Fitting a minibinder to a turtle SGNH hydrolase-type esterase domain

A site that combines a β-strand with hydrophobic helix faces poses two chemical problems at once. Backbone groups need hydrogen-bond partners, while nonpolar side chains need a cover of matching shape, with charged residues close by. The target here is an SGNH hydrolase-type esterase domain-containing protein from Testudinoidea, and the binder has 69 residues, forming three helices and a short strand.

Target sequence: MLWDQLILMLYAVHACQQPPDIIVVHLGENDLGMLKEVELILSARRDFRLILELFPGINIIWSDMLQRKVWRGAVSKARRYVNREVATFLGTIGGTVISHPGIVYGAAELFREDGVHLSNLDAVMFFTDIKYGIRRCLGT

Starting binder: MTEEEEDEKDLKEISKARILPFGEEFSPSLLDKVEKVAKKGTKKEKKKARFAKRLLKILLKQFFKMMFN

In silico complex, binder last:
């Protein structure tokens, strides 16, 4: 899924009768190498501002883009740069950032299936990171 | 508070959240990956996997409601 699909999902969530208390955004990995880094960062800033307009008082959480085994140095560098710039922006609007320091490609035991998808252990760790991020956002 | 009580609280708060979008997230294959860890992981890994399984089922229900609403 590419970043340009996020706005459609935001309006779909907004049309629901029960608005969420928290929106977690995990997106942009498929855009790396397709968009210039600045274009992705500007799109993120625009859409985070839209979230605040659609859902006044909502908690916004950014879940950092994950590493991929197939990425070469330039794309890996782009990932780190965009993550840093988005995290900085989130700080200016009171958002929370979830990092995934324990998710590294190639660390899985027997359970890893391919080079693009999360390994079995990485999938479990991803949701563990989300749990702790939501706790942190809510002041625990 | 017990670990079970903490898990129930976490799941309740997460049910009020929306995770948008998640790359390969929210596919049935992701649930199978988490289930494999719940069966074959270390003691700590199995515990995390059982929680992740419950969380992922909640997120899948939210996704289907959004698609068909």
């Amino acid at each position: 899924m590419l970043w340009d699909q996020l706005i459609l999902m935001l309006y779909a969530v907004h049309a629901c009768q029960q608005p969420p208390d928290i929106i977690v955004v995990h997106l942009g990995e498929n855009d790396l190498g397709m968009l210039k880094e600045v274009e992705l960062i500007l799109s993120a800033r625009r859409d985070f501002r839209l979230i605040l307009e659609l859902f006044p008082g909502i908690n916004i959480i950014w879940s950092d883009m994950l590493q991929r085994k197939v990425w070469r140095g330039a794309v890996s560098k782009a990932r780190r740069y965009v993550n840093r710039e988005v995290a900085t922006f989130l700080g200016t609007i009171g958002g929370t950032v979830i990092s995934h320091p324990g998710i590294v490609y190639g660390a899985a035991e027997l359970f890893r299936e391919d080079g693009v998808h999360l390994s079995n252990l990485d999938a479990v760790m991803f949701f563990t990171d989300i749990k702790y991020g939501i706790r942190r956002c809510l002041g625990t | 508070m017990t670990e079970e009580e903490e898990d129930e609280k976490d799941l309740k708060e997460i049910s009020k959240a929306r995770i948008l979008p998640f790359g390969e997230e929210f596919s049935p294959s992701l649930l199978d990956k988490v289930e494999k860890v719940a069966k074959k992981g270390t003691k700590k890994e199995k515990k995390k996997a059982r929680f992740a399984k419950r969380l992922l089922k909640i997120l899948l229900k939210q996704f289907f409601k959004m698609m068909f609403n």

All structures and binding outcomes here are computed predictions, not measurements.

At the start, the binder's strand pairs with target Ile22, Val24 and His26. Its first helix lies by target Lys131, Ile134 and Arg135, and the other two cover target Leu121, Val124 and Phe127. Each step mutates the binder and is compared with the parent sequence, the best design so far.

Applied to the starting binder, I14T/V37F is predicted to be very detrimental to binding. Thr14 still touches target Ile134 but loses Lys131, while Phe37 keeps target Leu121 and Val124 but loses Asn120. Nearby binder residues also lose their packing. A bulky ring may pry the helices off the target, though the smaller, more polar threonine could share the blame.

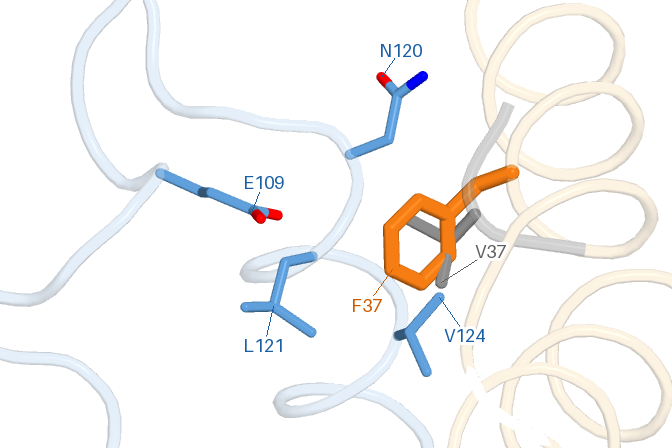
V37F near target Asn120, Leu121 and Val124, with the old side chain gray, the new one orange and target residues blue. In every panel, a dashed line is a polar contact in that particular model; the description keeps to bonds found in a majority of the models.

R18I/F51Y makes the modelled binder stick less tightly. Ile18 retains the backbone bonds of the strand and adds packing on target Ile23, and Tyr51 rests on target Lys131 as phenylalanine did. Elsewhere, binder Ala52 slips from target Phe127 to Val124. These modest changes do not clearly explain the loss.

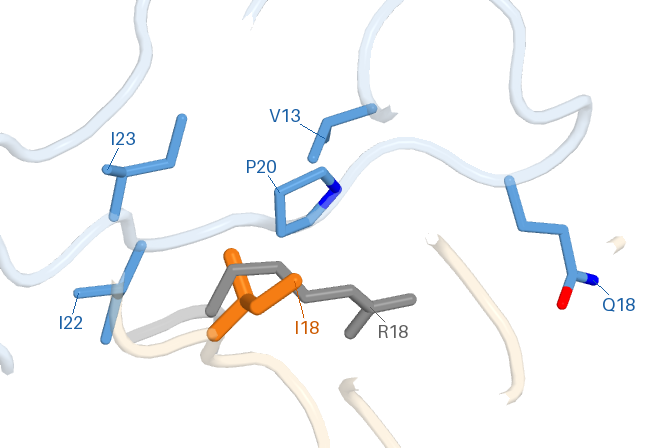
R18I beside target Pro20, Ile22 and Ile23.

F22V shifts predicted binding very favorably, and this design becomes the parent sequence. Phe22 only grazed target His26 and Phe127. In the new pose, Val22 nestles among target Met1, Leu6, Met9, Ile23 and Leu27, and takes over the backbone bonds to Val24 and His26 that binder Leu20 made. The strand has in effect slid by two residues, and binder Asp7 gains a salt bridge to target Lys131. Valine's preference for strands may encourage this register, which puts a nonpolar side chain in a hydrophobic pocket.

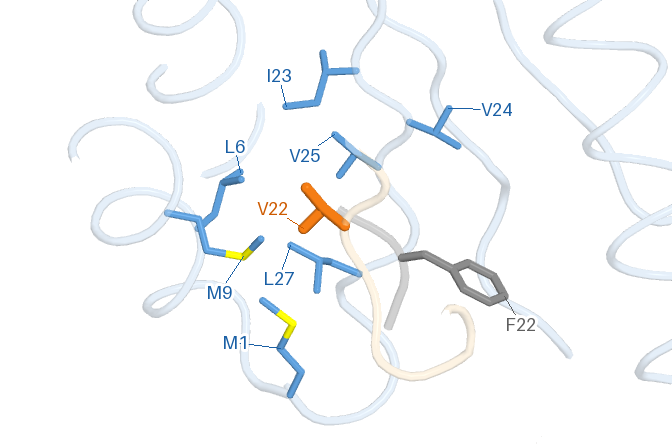
F22V among target Met1, Leu6, Met9, Ile23 and Leu27, with the old binder laid onto the new pose.

With E13L/V22T in place, the binder is predicted to fall far short of the parent sequence. Leu13 packs on target Leu138, but the pose moves again, and Thr22 loses the pocket and its backbone bonds, only brushing target Met9. Threonine has nearly the shape of valine, so the likely cause is a hydroxyl that is costly to bury, although the mutation is not tested alone.

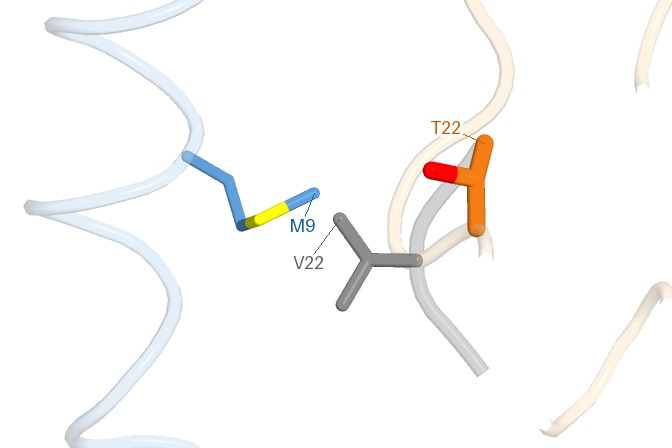
V22T near target Met9, with the old binder laid onto the new pose.

The pair R18N/K40H is predicted to be about neutral. Asn18 gives up arginine's hydrogen bonds to target Gln18 and the Pro19 backbone, yet keeps the main-chain pairing with Asp21 and Ile22. That pairing seems to matter more than the long side chain. Position 40 has no lasting contact with the target in either form.

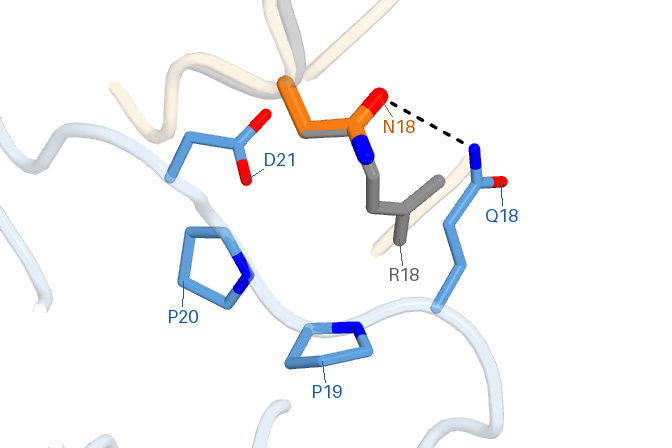
R18N alongside target Gln18, Pro19, Pro20 and Asp21.

Put simply, D7S/A49E loosens the computed grip. Ser7 cannot keep the salt bridge to target Lys131, although binder Asp10 picks one up. Glu49 brings a larger, charged side chain against target Val124, and binder Glu45 loses target Leu121. Crowding at position 49 is plausible, but either mutation may contribute.

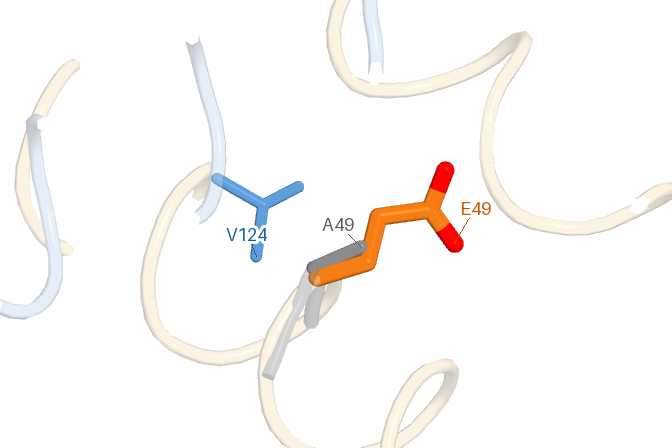
A49E facing target Val124.

A17R/M66L, placed in the parent sequence, improves predicted binding, and both mutations are carried forward. Ala17 hardly reached the target, whereas Arg17 forms a salt bridge with target Asp21 and packs on Ile22 and Leu138. Arginine suits such a spot because it has a nonpolar stem and a charged tip. Leu66 rests on target Pro20 as methionine did, so the contacts point toward Arg17 without isolating it.

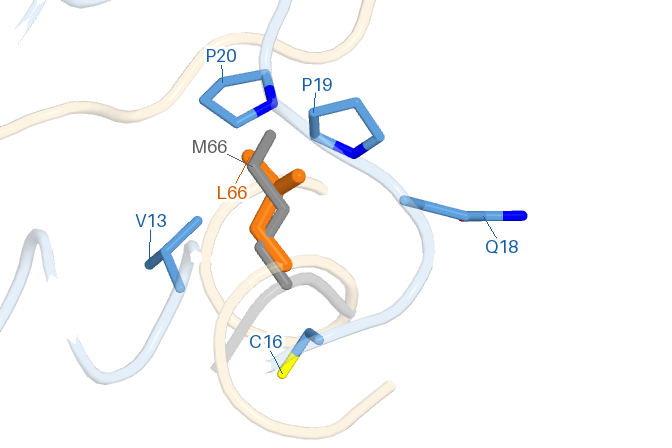
M66L near target Val13, Cys16 and Pro20.

Carrying D10W/N69H, the binder roughly matches the parent sequence in the prediction. Trp10 trades the salt bridge to target Arg135 for packing on Lys131, Ile134 and Arg135 and a hydrogen bond to Thr140. Meanwhile binder Ile14 and Ile19 lose target Ile134, and His69 loses a backbone bond to target Gln17. Gains and losses may cancel, and the parent sequence stays.

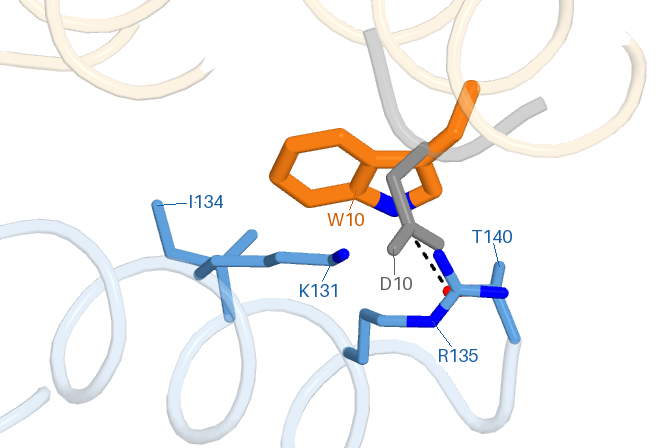
D10W with target Lys131, Ile134, Arg135 and Thr140.

E3H/E25V is likewise expected to be neutral for binding. Position 3 goes from a glancing contact with target Tyr132 to no steady one. Val25 packs on target His26 and Phe126 as glutamate did, without placing a negative charge near target Glu29. Removing that charge brings no evident benefit in this pair.

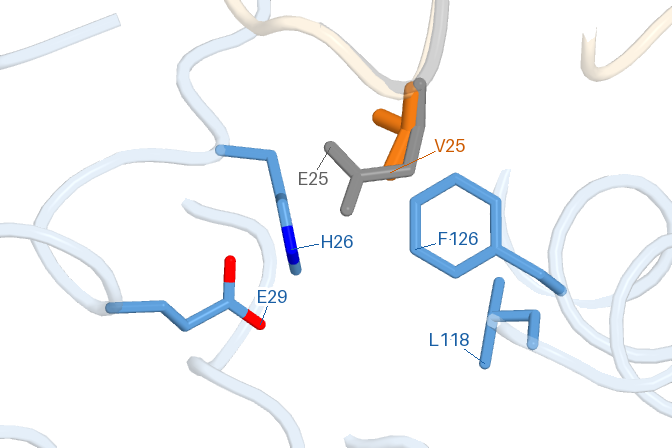
E25V near target His26, Glu29 and Phe126.

With D10E/E13F, the modelled binder sticks about as before. Glu10 preserves the salt bridge to target Arg135 and reaches Lys131, and Phe13 packs on target Leu138, which glutamate scarcely met. Binder Leu55 loses target Ile130. Extra packing at this edge appears to add little.

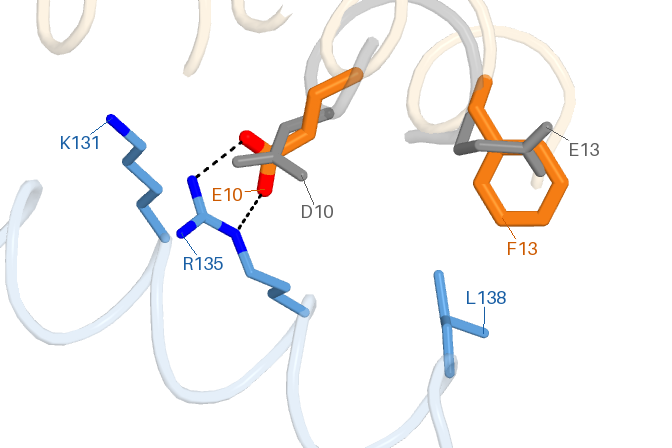
D10E/E13F beside target Lys131, Arg135 and Leu138.

E25Q/L30F shifts predicted binding favorably and gives the new parent sequence. Gln25 keeps the packing on target His26 and Phe126, removes the charge near Glu29, and adds a hydrogen bond to His26, which valine could not offer. Phe30 covers target Ala123 and Phe127 as leucine did, perhaps more fully with its ring. Binder Glu45 also gains a salt bridge to target Arg112, while a few other contacts lapse. The credit belongs to the pair.

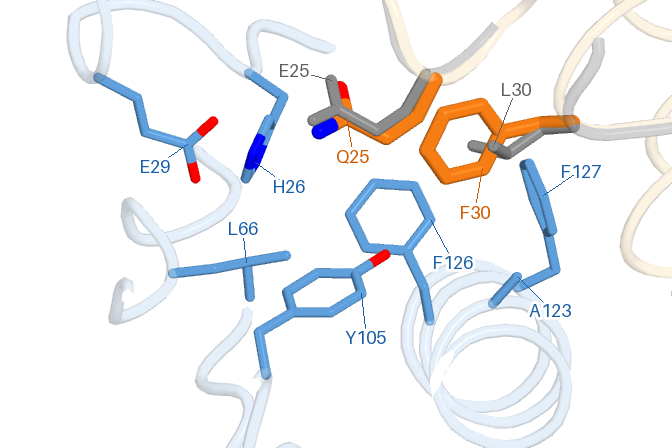
E25Q/L30F with target His26, Glu29, Ala123, Phe126 and Phe127.

With L56V, predicted binding is on a par with the parent sequence. The shorter valine still reaches target Phe127, suggesting that this nonpolar contact allows some latitude in size.

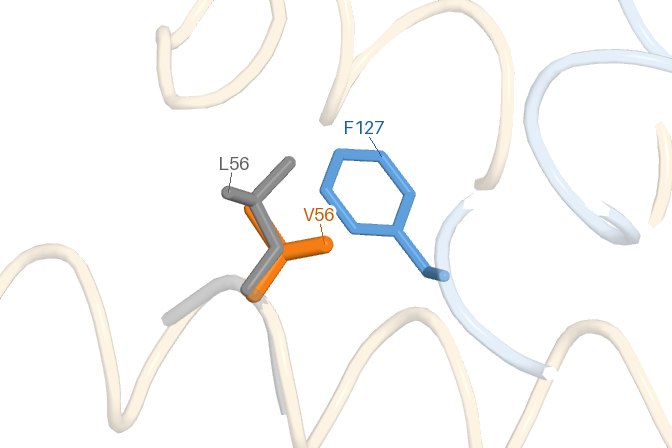
L56V against target Phe127.

Applied alone, N69H is predicted to be neutral. Both asparagine and histidine merely skim target Cys16 and Gln17, so the binder's last residue probably contributes little.

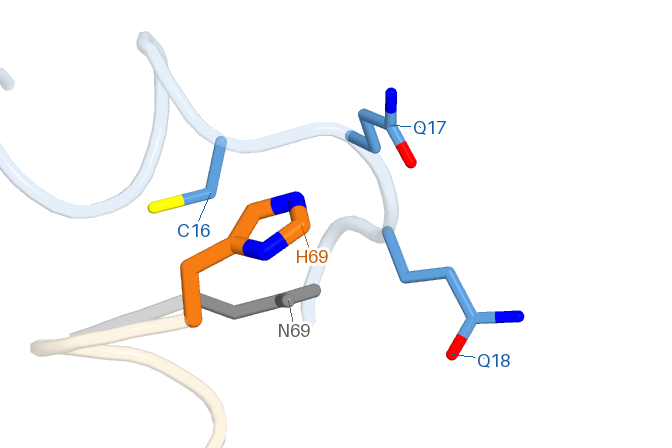
N69H near target Cys16, Gln17 and Gln18.

L20R makes the binder hold less tightly in the model. Arg20 retains leucine's packing on target Met9, Val13, Pro20 and Ile23, and its backbone bonds to Ile22 and Val24. However, it brings a charge into a nonpolar patch without gaining a salt bridge, which probably carries a desolvation cost. Binder Gln25, Phe26 and Phe63 also lose contacts. Touching the same residues does not guarantee suitable chemistry.

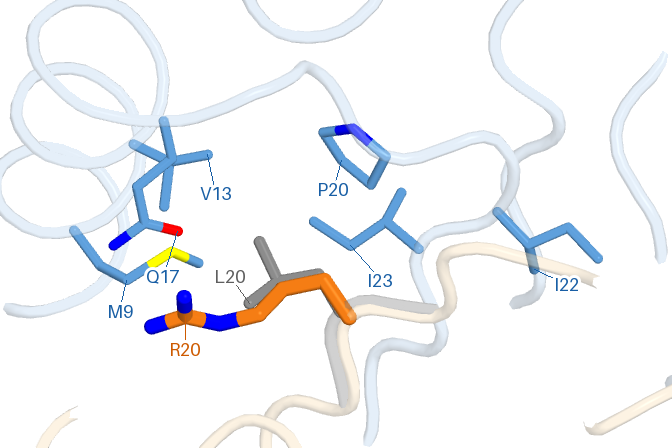
L20R among target Met9, Val13, Pro20 and Ile23.

V34L/T42N leaves computed binding about where it was. Leu34 covers target Ala123, Val124 and Phe127 as valine did, though binder Ala49 loses target Val124. Position 42 stays at the margin of target Arg112. Either aliphatic side chain seems to serve at position 34.

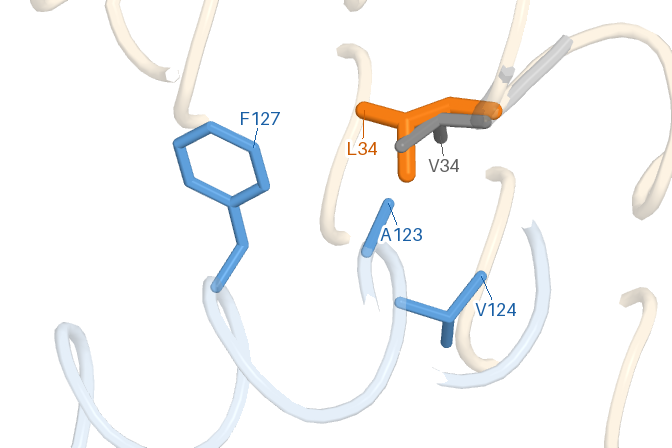
V34L over target Ala123, Val124 and Phe127.

With E24D/M67R in place, the binder is predicted to match the parent sequence. Asp24 keeps the hydrogen bonds to target Asn30 and the Met1 backbone, and no longer crowds the like charge of Glu29. Arg67 leaves target Met9 and Val13 for Ala12. Near the helix end, a charge may find water more easily than at position 20.

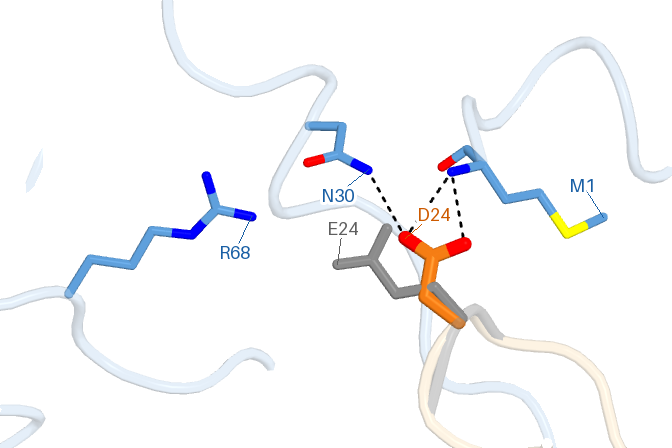
E24D near target Met1, Asn30 and Arg68.

E24K/F51Y is also predicted to be about neutral. Lys24 loses the hydrogen bonds to target Met1 and Asn30, and exchanges a like-charge neighbor, Glu29, for another, Arg68. Tyr51 comes away from target Lys131, which instead forms a salt bridge with binder Asp10. Neither mutated position looks essential, although compensation is possible.

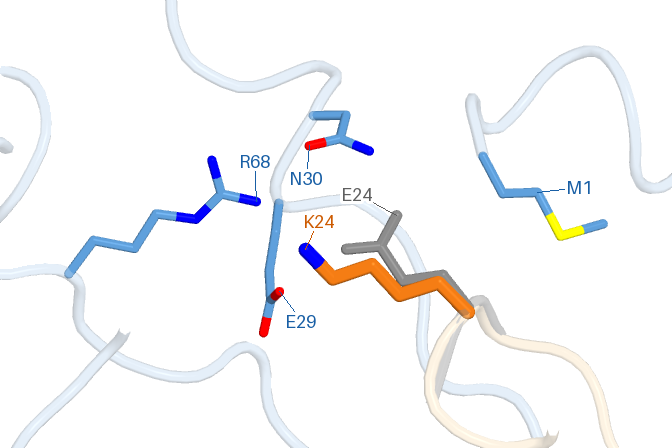
E24K with target Met1, Glu29, Asn30 and Arg68.

A49I weakens the modelled hold on the target. Ile49 keeps target Val124 and adds Asn120, but binder Phe30 loses target Ala123, Lys33 loses Asn120, and Gln25 loses its hydrogen bond to His26. New contacts appear with target Phe111 and Lys131, yet evidently do not compensate. Together with the earlier glutamate variant, this suggests that a small residue here lets the helices seat properly.

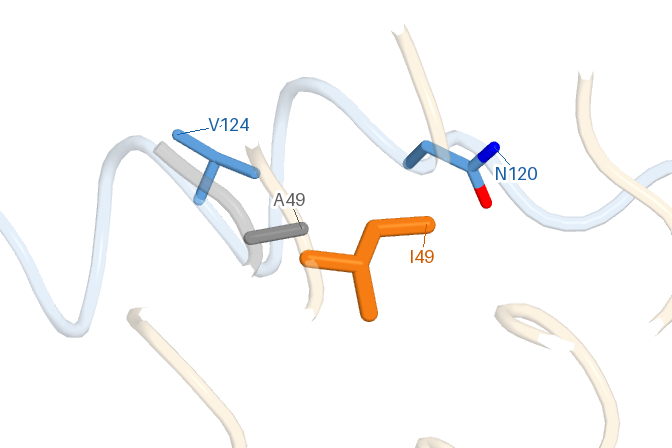
A49I beside target Asn120 and Val124.

V22Y/T42S leaves predicted binding essentially unchanged. Tyr22 keeps the strand bonds and the packing on target Met1, Leu6, Met9 and Leu27, losing Ile23 but hydrogen-bonding to the Gln5 backbone. Ser42 remains peripheral, by target Arg112. The pocket can thus take a ring, and a hydroxyl that finds a partner. Size alone therefore cannot explain why the original phenylalanine lay outside it, and the contacts leave that question open.

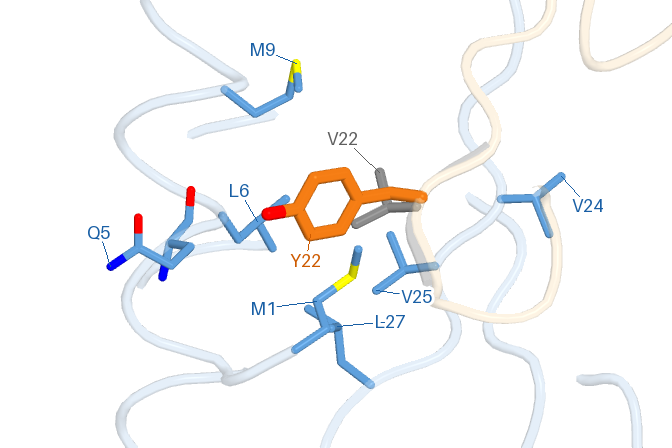
V22Y among target Met1, Gln5, Leu6, Met9 and Leu27.

The best design overall carries A17R/F22V/E25Q/L30F/M66L. It is predicted to bind far better than the starting binder, with a confidently modelled interface.

Final binder: MTEEEEDEKDLKEISKRRILPVGEQFSPSFLDKVEKVAKKGTKKEKKKARFAKRLLKILLKQFFKLMFN

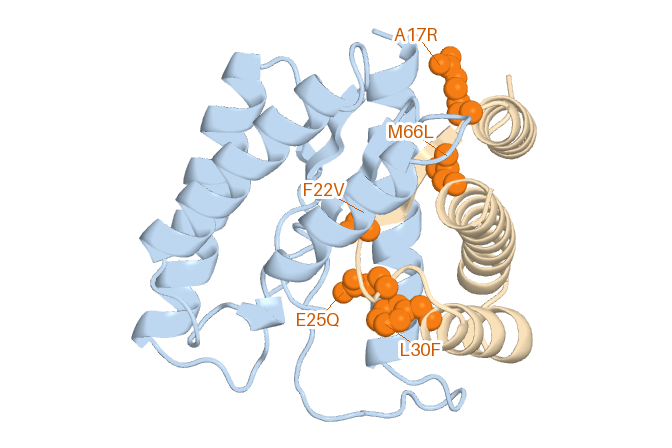
The final complex, with the target pale blue, the binder pale orange and the side chains that differ from the start as orange spheres.

The predictions favor, above all, a binder strand paired along target Asp21 to His26, with binder position 22 in the pocket of target Met1, Leu6, Met9 and Leu27. Valine serves there and tyrosine is tolerated, while binder position 20 prefers leucine to arginine. Around the strand, the favored design has Arg17 against target Asp21 and the neutral, polar Gln25 against target His26, each introduced as part of a pair.

On the target's helical face, the models favor nonpolar side chains at binder positions 30, 34, 37 and 56, covering target Val124 and Phe127, with a small alanine at 49. Binder Asp7, Asp10 and Glu45 meet the target's basic residues at the rim, where position 10 accepts quite different side chains. The predictions argue against an unpaired charge at 20 and added bulk at 49 and, less certainly because they come in pairs, against threonine at 14 or 22, isoleucine at 18 and a large ring at 37.